# Fitting an antibody to a ferroxidase sheet

An exposed sheet is an awkward thing to grip. On this ferroxidase from Panagrolaimus, the site mixes greasy side chains with amides and positive charges, and loops line its edges. An antibody Fv has to cover the greasy parts while finding partners for the polar groups it buries.

The target sequence: MLASLRPMCSQWSLFLKRSSCQITTFNQNDYERVAEDTLEHLYDYLDQLPEQVDVEPEYDCSYAMGVFTAKISNKVGTYVINKQSPNRQIWLSSPYSGPKRYDFIDKKWIYSHDNVSMHSLLQKEFEKIFGNDKIRIIQLEKDLAKRV

The starting Fv: VH: QVQLQQSDAELVKPGASVKISCKASGYDFTDQDMHWAKQKPEQGLEWIGYIDPSNGETKYNEKFKGKATLTADKSSSTAYMQLNSLTSEDSAVYFCKREGFDHWGQGTTLTVSS VL: DIQMTQSPASLSVSVGETVTITCRASENIDNNLAWYQQKQGKSPQLLVYAAFVRKDGVPSRFSGSGSGTQYSLKINSLQSEDFGSYYCQHESDRTETFGGGTRLEIK

This is the structural model for those sequences.
């Protein structure tokens, strides 16, 4: 119940609505934990993906210094996903759908322009790339929601 | 392929207004903000502002408030920048660019000549 | 408002040399920094984003580094096609800020 009542507050919204804003437990320390958990699990899953689907020889994943990269192939290009701690965001650069800036809302990383989660977008795009239904990126989102 | 195609160069007189277009293709026009930048000869790039094509929201660099007006037309996937009360200081190349880093229009040269 | 200070403003160097261009931000930008190359009469072309991620297709002689408030673009073994202008850029709160630029000229 209370988790579903967590509004996203901007700096100015907090000033104007401080007494009425339902401040959640999602503070900077929560952001750091959840963002790191998100990227670590994405890395772990996608680094092991060649065990489940055929990939091109240049397929390569890395995660370092808050930046996750996944080179899919020379034809497709590279996904980049990085922490943006000052904004409490995760930023995506997709070779297909372009840049997205995600906020953590209701246990999901949501892009405000279309209200689609990062995991949902990645699930759809990876299914398109590999042409199969073995992709389980959306399960990572469900698992993350259980840990937060 | 993402493309941002800008309108042709303009030669205008001081005091006039001009409207520069930026037609987007190869992606959903409403998915990202559209930004505009100015570059004078021998000078660097200045950010002008953005428009969110999904809802018309804008934000301007304070320097360009009252000078520039940003609009977008979802049906034609086209962003516009109007520049008012032109002076020789407005002579520059103007770029549209998609939010993020990697897609720029080709630039529109504006020459304000008395 | 975040300010980006880019240095040097210009360099005169020879093919084969190694060059470093720097950008300093007025506050922590958490690697949200891109580097562009711009040839005269052309739009900027992305080289590096997220401070150190090379865009696909950019030669490995280009590398980005840094953290916090200080960032660098390094160009090893300059080629003749590398001469031109270079800019850093930061984006925060849907606002963009550019460095002042560096003109890289043939000696």

Nothing here has been tested in a lab: all structures and effects on binding are computed. Antibody residues are marked HC (heavy chain) or LC (light chain), and unmarked residues belong to the target. Numbering runs sequentially along each chain, without an antibody numbering scheme. Each step modifies the best design so far and is compared with it.

## Around the heavy-chain loops

HC Asp33 hydrogen-bonds to His113, and HC Gly100 grazes Pro99 and Arg101. Does changing HC Asp33 to Gln and HC Gly100 to Glu help or hurt? It hurts predicted binding badly, leaving no reliable pose. Crowding at the glycine or loss of the aspartate could be responsible.

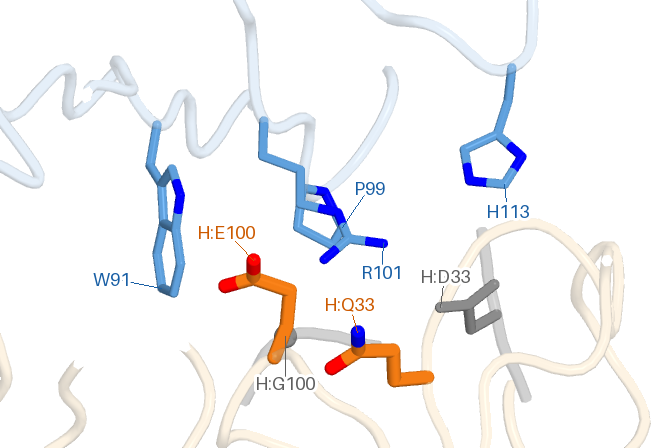
HC Gly100 to Glu and HC Asp33 to Gln near Trp91, Pro99, Arg101 and His113, with old side chains gray, new ones orange and target residues blue. In every panel, a dashed line is a polar contact in that particular model; the description keeps to bonds found in a majority of the models.

LC Asn28 brushes Pro86, while LC Asp30 rests on it and hydrogen-bonds with Gln84 and Ser85. What do LC Asn28 to Arg, LC Asp30 to Thr and HC Gly100 to Trp do to the complex? They are predicted to weaken it greatly, again with no trustworthy pose. Tryptophan may not fit where glycine sat, though the other substitutions could contribute.

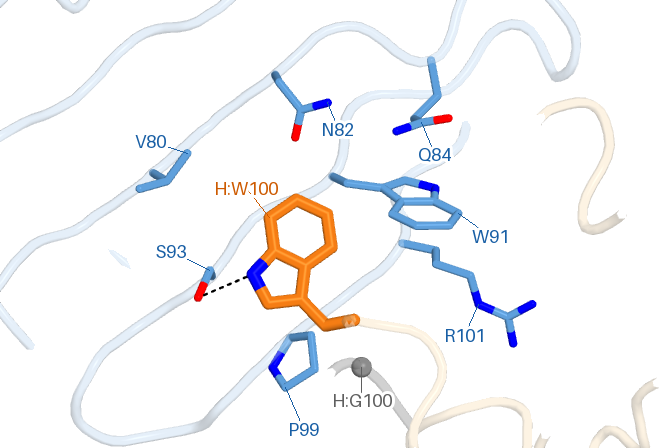
HC Gly100 to Trp, with Trp91, Pro99 and Arg101 among the surrounding residues.

HC Asp31 forms a salt bridge with Lys100 and a backbone hydrogen bond to Tyr111, while HC Gln32 bonds to the backbone of Ser97 and Pro99. Does a variant with HC Asp31 to Gly, HC Gln32 to Asp and LC Asp30 to Gly bind less well? Yes, far less well in the model, which cannot place it with confidence. Aspartate cannot donate hydrogen bonds as glutamine does, and glycine cannot reach Lys100, so several anchors may fail together.

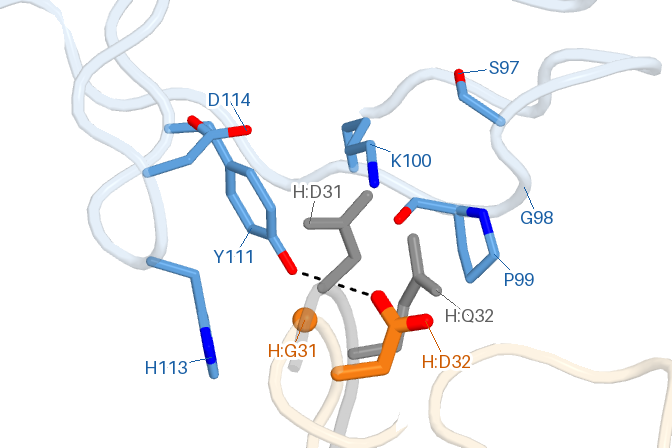
HC Gln32 to Asp and HC Asp31 to Gly beside Ser97, Pro99, Lys100 and Tyr111.

HC Thr30 only skims His113, and HC Phe101 has no lasting target contact. Are HC Thr30 to Tyr and HC Phe101 to Leu helpful, harmful or neutral? Harmful, the prediction says. The tyrosine still only skims His113, the leucine makes no steady contact, and LC Asp30 gains packing on Ser85. These contacts don't explain the loss.

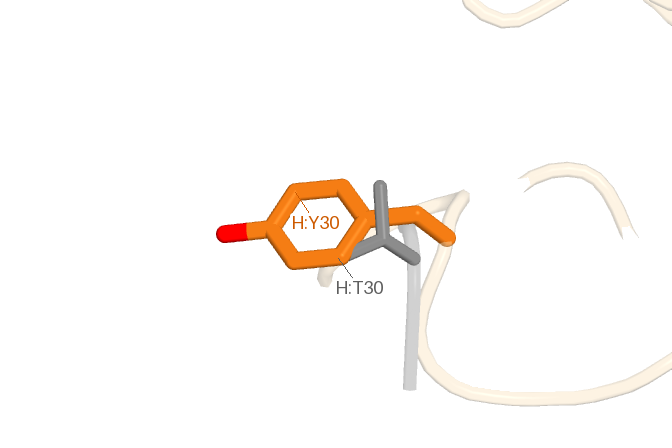
HC Thr30 to Tyr, with no target residue close enough to be drawn.

## The edges near Asp114 and Pro86

HC Asp31 pairs with Lys100 but also sits near the like-charged Asp114, and LC Asp93 grazes Asn87. What do HC Asp31 to Gln and LC Asp93 to Asn do to the strength of the complex? They strengthen it in the model, and both are kept. The glutamine hydrogen-bonds to Lys100 and retains the backbone bond to Tyr111, while the asparagine still only grazes Asn87. Relief of the repulsion from Asp114 is a plausible reason.

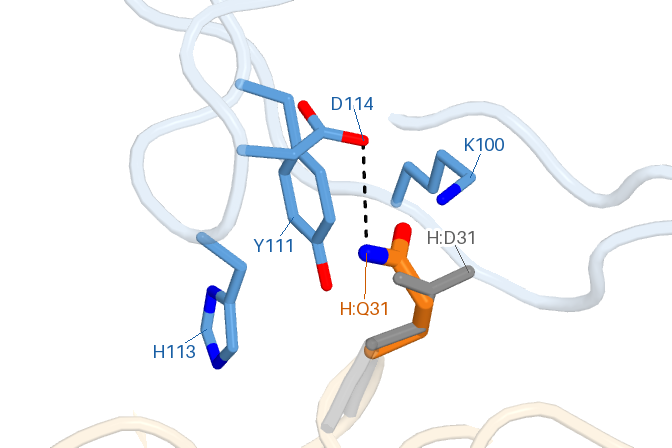
HC Asp31 to Gln among Lys100, Tyr111, His113 and Asp114.

LC Asp30 now bonds to Ser85 and rests on Pro86, while LC Ser92 hardly reaches Asn87. Do LC Asp30 to Gly and LC Ser92 to Leu reduce binding? No, predicted binding improves, and both carry forward. The glycine gives up most contact, but the leucine packs against Pro86 and Asn87, which may more than compensate. The same glycine appeared in an earlier failure, a reminder that a group's outcome says little about each member.

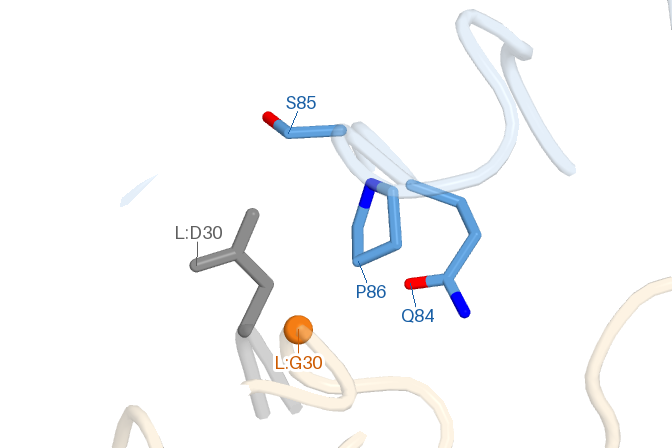
LC Asp30 to Gly next to Gln84, Ser85 and Pro86.

LC Leu92 has that new packing, LC Ile29 brushes Gln84 and Pro86, and LC Arg94 brushes His113. How should we rate LC Ile29 to Leu, LC Leu92 to Ile and LC Arg94 to Ile? They hurt predicted binding. LC Ile92 hardly touches Asn87 and loses Pro86, and LC Asn32 stops packing on Trp91. New contacts, including LC Ile94 and HC Asp52 with Lys17, apparently don't make up for it. Isoleucine branches closer to the backbone than leucine and may suit this edge less well.

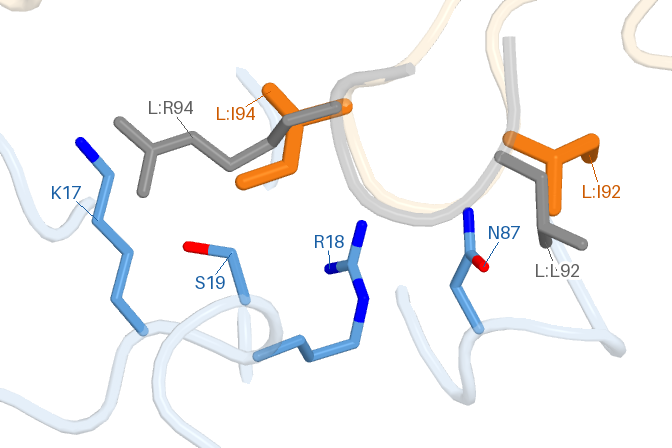
LC Leu92 to Ile and LC Arg94 to Ile with Lys17, Arg18, Ser19 and Asn87, the old binder laid onto the new pose.

## CDR-H3 and the face of the sheet

HC Gly100 lies lightly against Pro99, and the framework residue LC Tyr49 packs on Val80. What happens to the complex with HC Gly100 to Asp and LC Tyr49 to His? It is predicted to weaken sharply, and no dependable pose emerges. Glu, Trp and Asp at HC 100 have all met this fate, suggesting little room for a side chain, although none was tested alone. Histidine may also cover Val80 poorly.

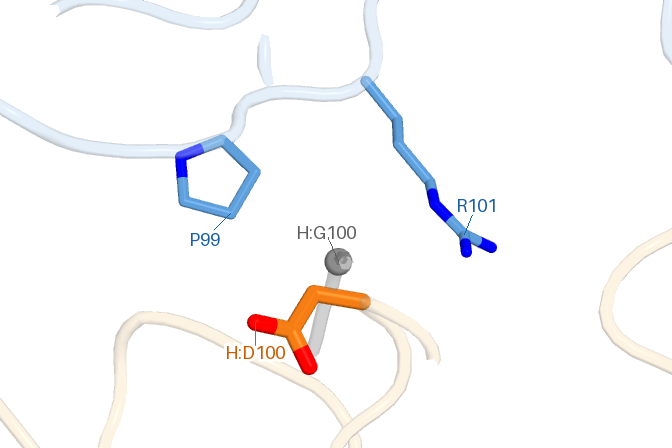
HC Gly100 to Asp near Pro99 and Arg101.

HC Gln31 hydrogen-bonds to Lys100, Asp114 and Tyr111, and HC Glu99 forms a salt bridge with Arg101. Does the variant with HC Gln31 to Gly and HC Glu99 to Asp bind less well? Yes, far less well by prediction. The backbone bond to Tyr111 and the salt bridge survive, but the bonds to Lys100 and Asp114 vanish. That loss is a likely cause, though the shorter acid may also strain the fit.

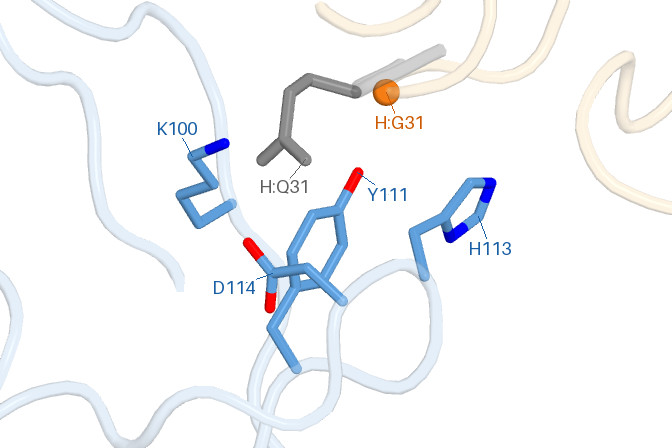
HC Gln31 to Gly beside Lys100, Tyr111, His113 and Asp114.

## Contacts with His113 and Gln84

HC Asp52 packs on His113, and LC Gly30 just grazes Gln84 and Pro86. Do HC Asp52 to Leu and LC Gly30 to Trp help or hurt? They hurt in the model. The leucine still packs on His113, the tryptophan covers Ser85 and Pro86, and HC Glu99 gains a bond to Tyr111. However, HC Gln31 loses Lys100 and HC Gln32 loses Ser97, so the added bulk may nudge the Fv off its polar anchors.

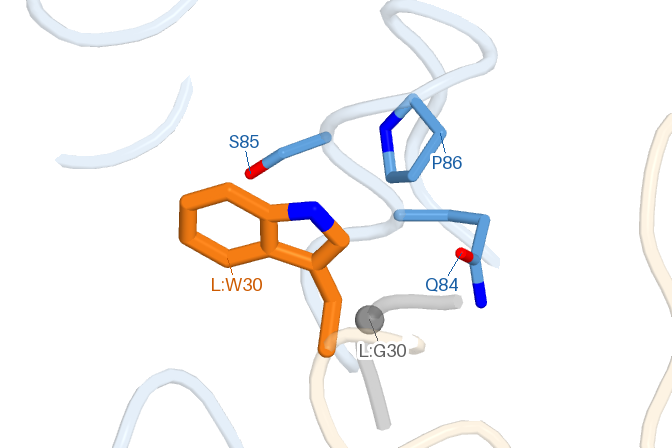
LC Gly30 to Trp against Gln84, Ser85 and Pro86.

HC Pro53 has no steady target contact, HC Ser54 brushes His113, and LC Asn31 packs on Val67. What do HC Pro53 to Thr, HC Ser54 to Lys and LC Asn31 to Thr do to the complex? They strengthen it by prediction, and all three are kept. HC Thr53 makes no steady contact either, but the lysine packs on His113 and bonds to its backbone. LC Thr31 keeps Val67 and adds hydrogen bonds with Asn82, Lys83 and Gln84, while LC Asn32 gains one to Asn82. Threonine's methyl and hydroxyl seem well matched to this half-greasy, half-polar spot.

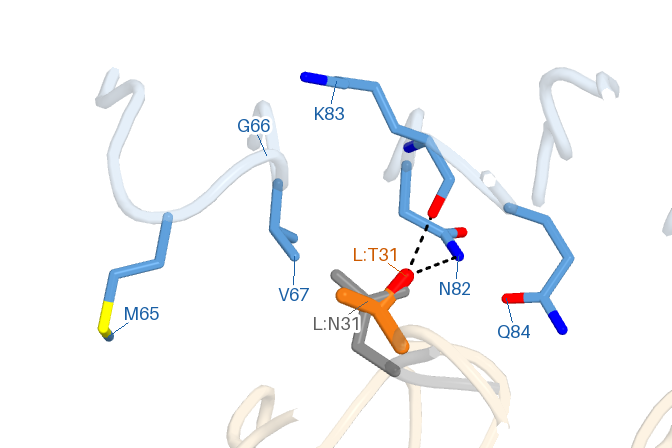
LC Asn31 to Thr among Val67, Asn82, Lys83 and Gln84.

HC Gln32 packs on Pro99 and bonds to its backbone and that of Ser97, while LC Leu33 has no regular target contact. Do HC Gln32 to His and LC Leu33 to Val weaken binding? No, the variant is expected to bind about as well, and the best design so far stays. Histidine keeps both bonds and adds packing on Gly98, probably because it too can donate hydrogen bonds. Elsewhere, small gains come alongside the loss of HC Lys54's packing on His113.

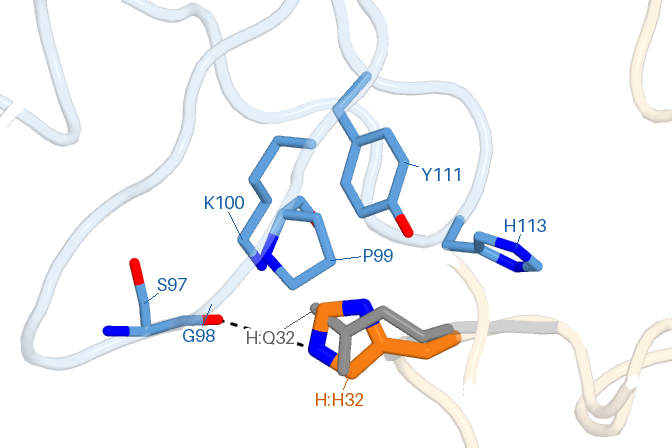
HC Gln32 to His alongside Ser97, Gly98 and Pro99.

## Where CDR-L1 meets CDR-L3

LC Ile29 bonds to Gln84 through its backbone, and LC Asn93 grazes Asn87. Are LC Ile29 to Tyr and LC Asn93 to Asp a help or a hindrance? A help, the model says, and both are adopted. The tyrosine keeps the backbone bond and the restored aspartate hydrogen-bonds to Asn87, although HC Gln31 loses its bond to Asp114. This aspartate scarcely touched Asn87 earlier, so its value may depend on the neighbouring changes.

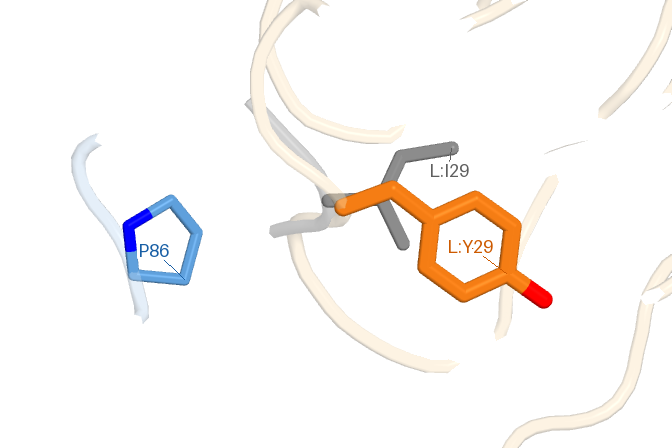
LC Ile29 to Tyr near Pro86.

LC Asn28 brushes Pro86, and LC Glu91 packs on the target's Trp91 while its backbone bonds to Gln84. What do LC Asn28 to Leu and LC Glu91 to Arg do to the complex? They weaken it in the prediction. Both positions keep those contacts, but the arginine brings positive charge close to Arg101. Repulsion may explain why HC Glu99 loses its packing on Trp91 and LC Asp93 its bond to Asn87.

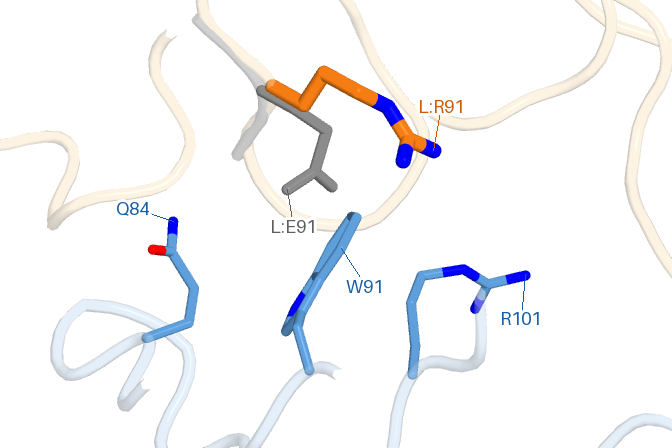
LC Glu91 to Arg with Gln84, Trp91 and Arg101.

## The whole interface

The best design overall carries HC Gln31, HC Thr53, HC Lys54, LC Tyr29, LC Gly30, LC Thr31 and LC Leu92, with LC Asp93 back as it began. It has a confidently modelled interface and is predicted to bind far better than the start.

Its sequence: VH: QVQLQQSDAELVKPGASVKISCKASGYDFTQQDMHWAKQKPEQGLEWIGYIDTKNGETKYNEKFKGKATLTADKSSSTAYMQLNSLTSEDSAVYFCKREGFDHWGQGTTLTVSS VL: DIQMTQSPASLSVSVGETVTITCRASENYGTNLAWYQQKQGKSPQLLVYAAFVRKDGVPSRFSGSGSGTQYSLKINSLQSEDFGSYYCQHELDRTETFGGGTRLEIK

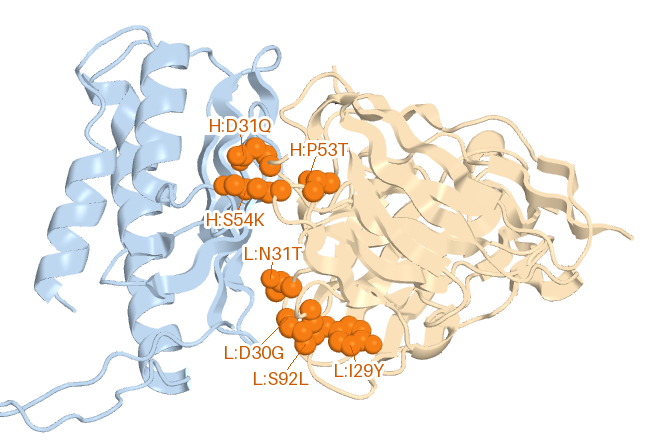
The final complex, with the target pale blue, the binder pale orange and side chains that differ from the start as orange spheres.

Substitutions always came in groups, so single-position lessons are inferences. On the heavy chain, the predictions favor acids at HC 33 and HC 99 facing Arg101, a neutral amide at HC 31 near Lys100 and Asp114, a hydrogen-bond donor at HC 32, and a lysine at HC 54 reaching His113.

On the light chain, they favor small polar residues at LC 31 and LC 32 beside Asn82 and Gln84, leucine at LC 92 against Pro86, and aspartate at LC 93 for Asn87. LC Tyr49, LC Phe52 and LC Val53 supply the nonpolar cover for Met65, Val67, Thr69 and Val80.

The predictions argue against any side chain at HC 100, glycine at HC 31, positive charge at LC 91, and bulk that gains packing at the expense of established hydrogen bonds.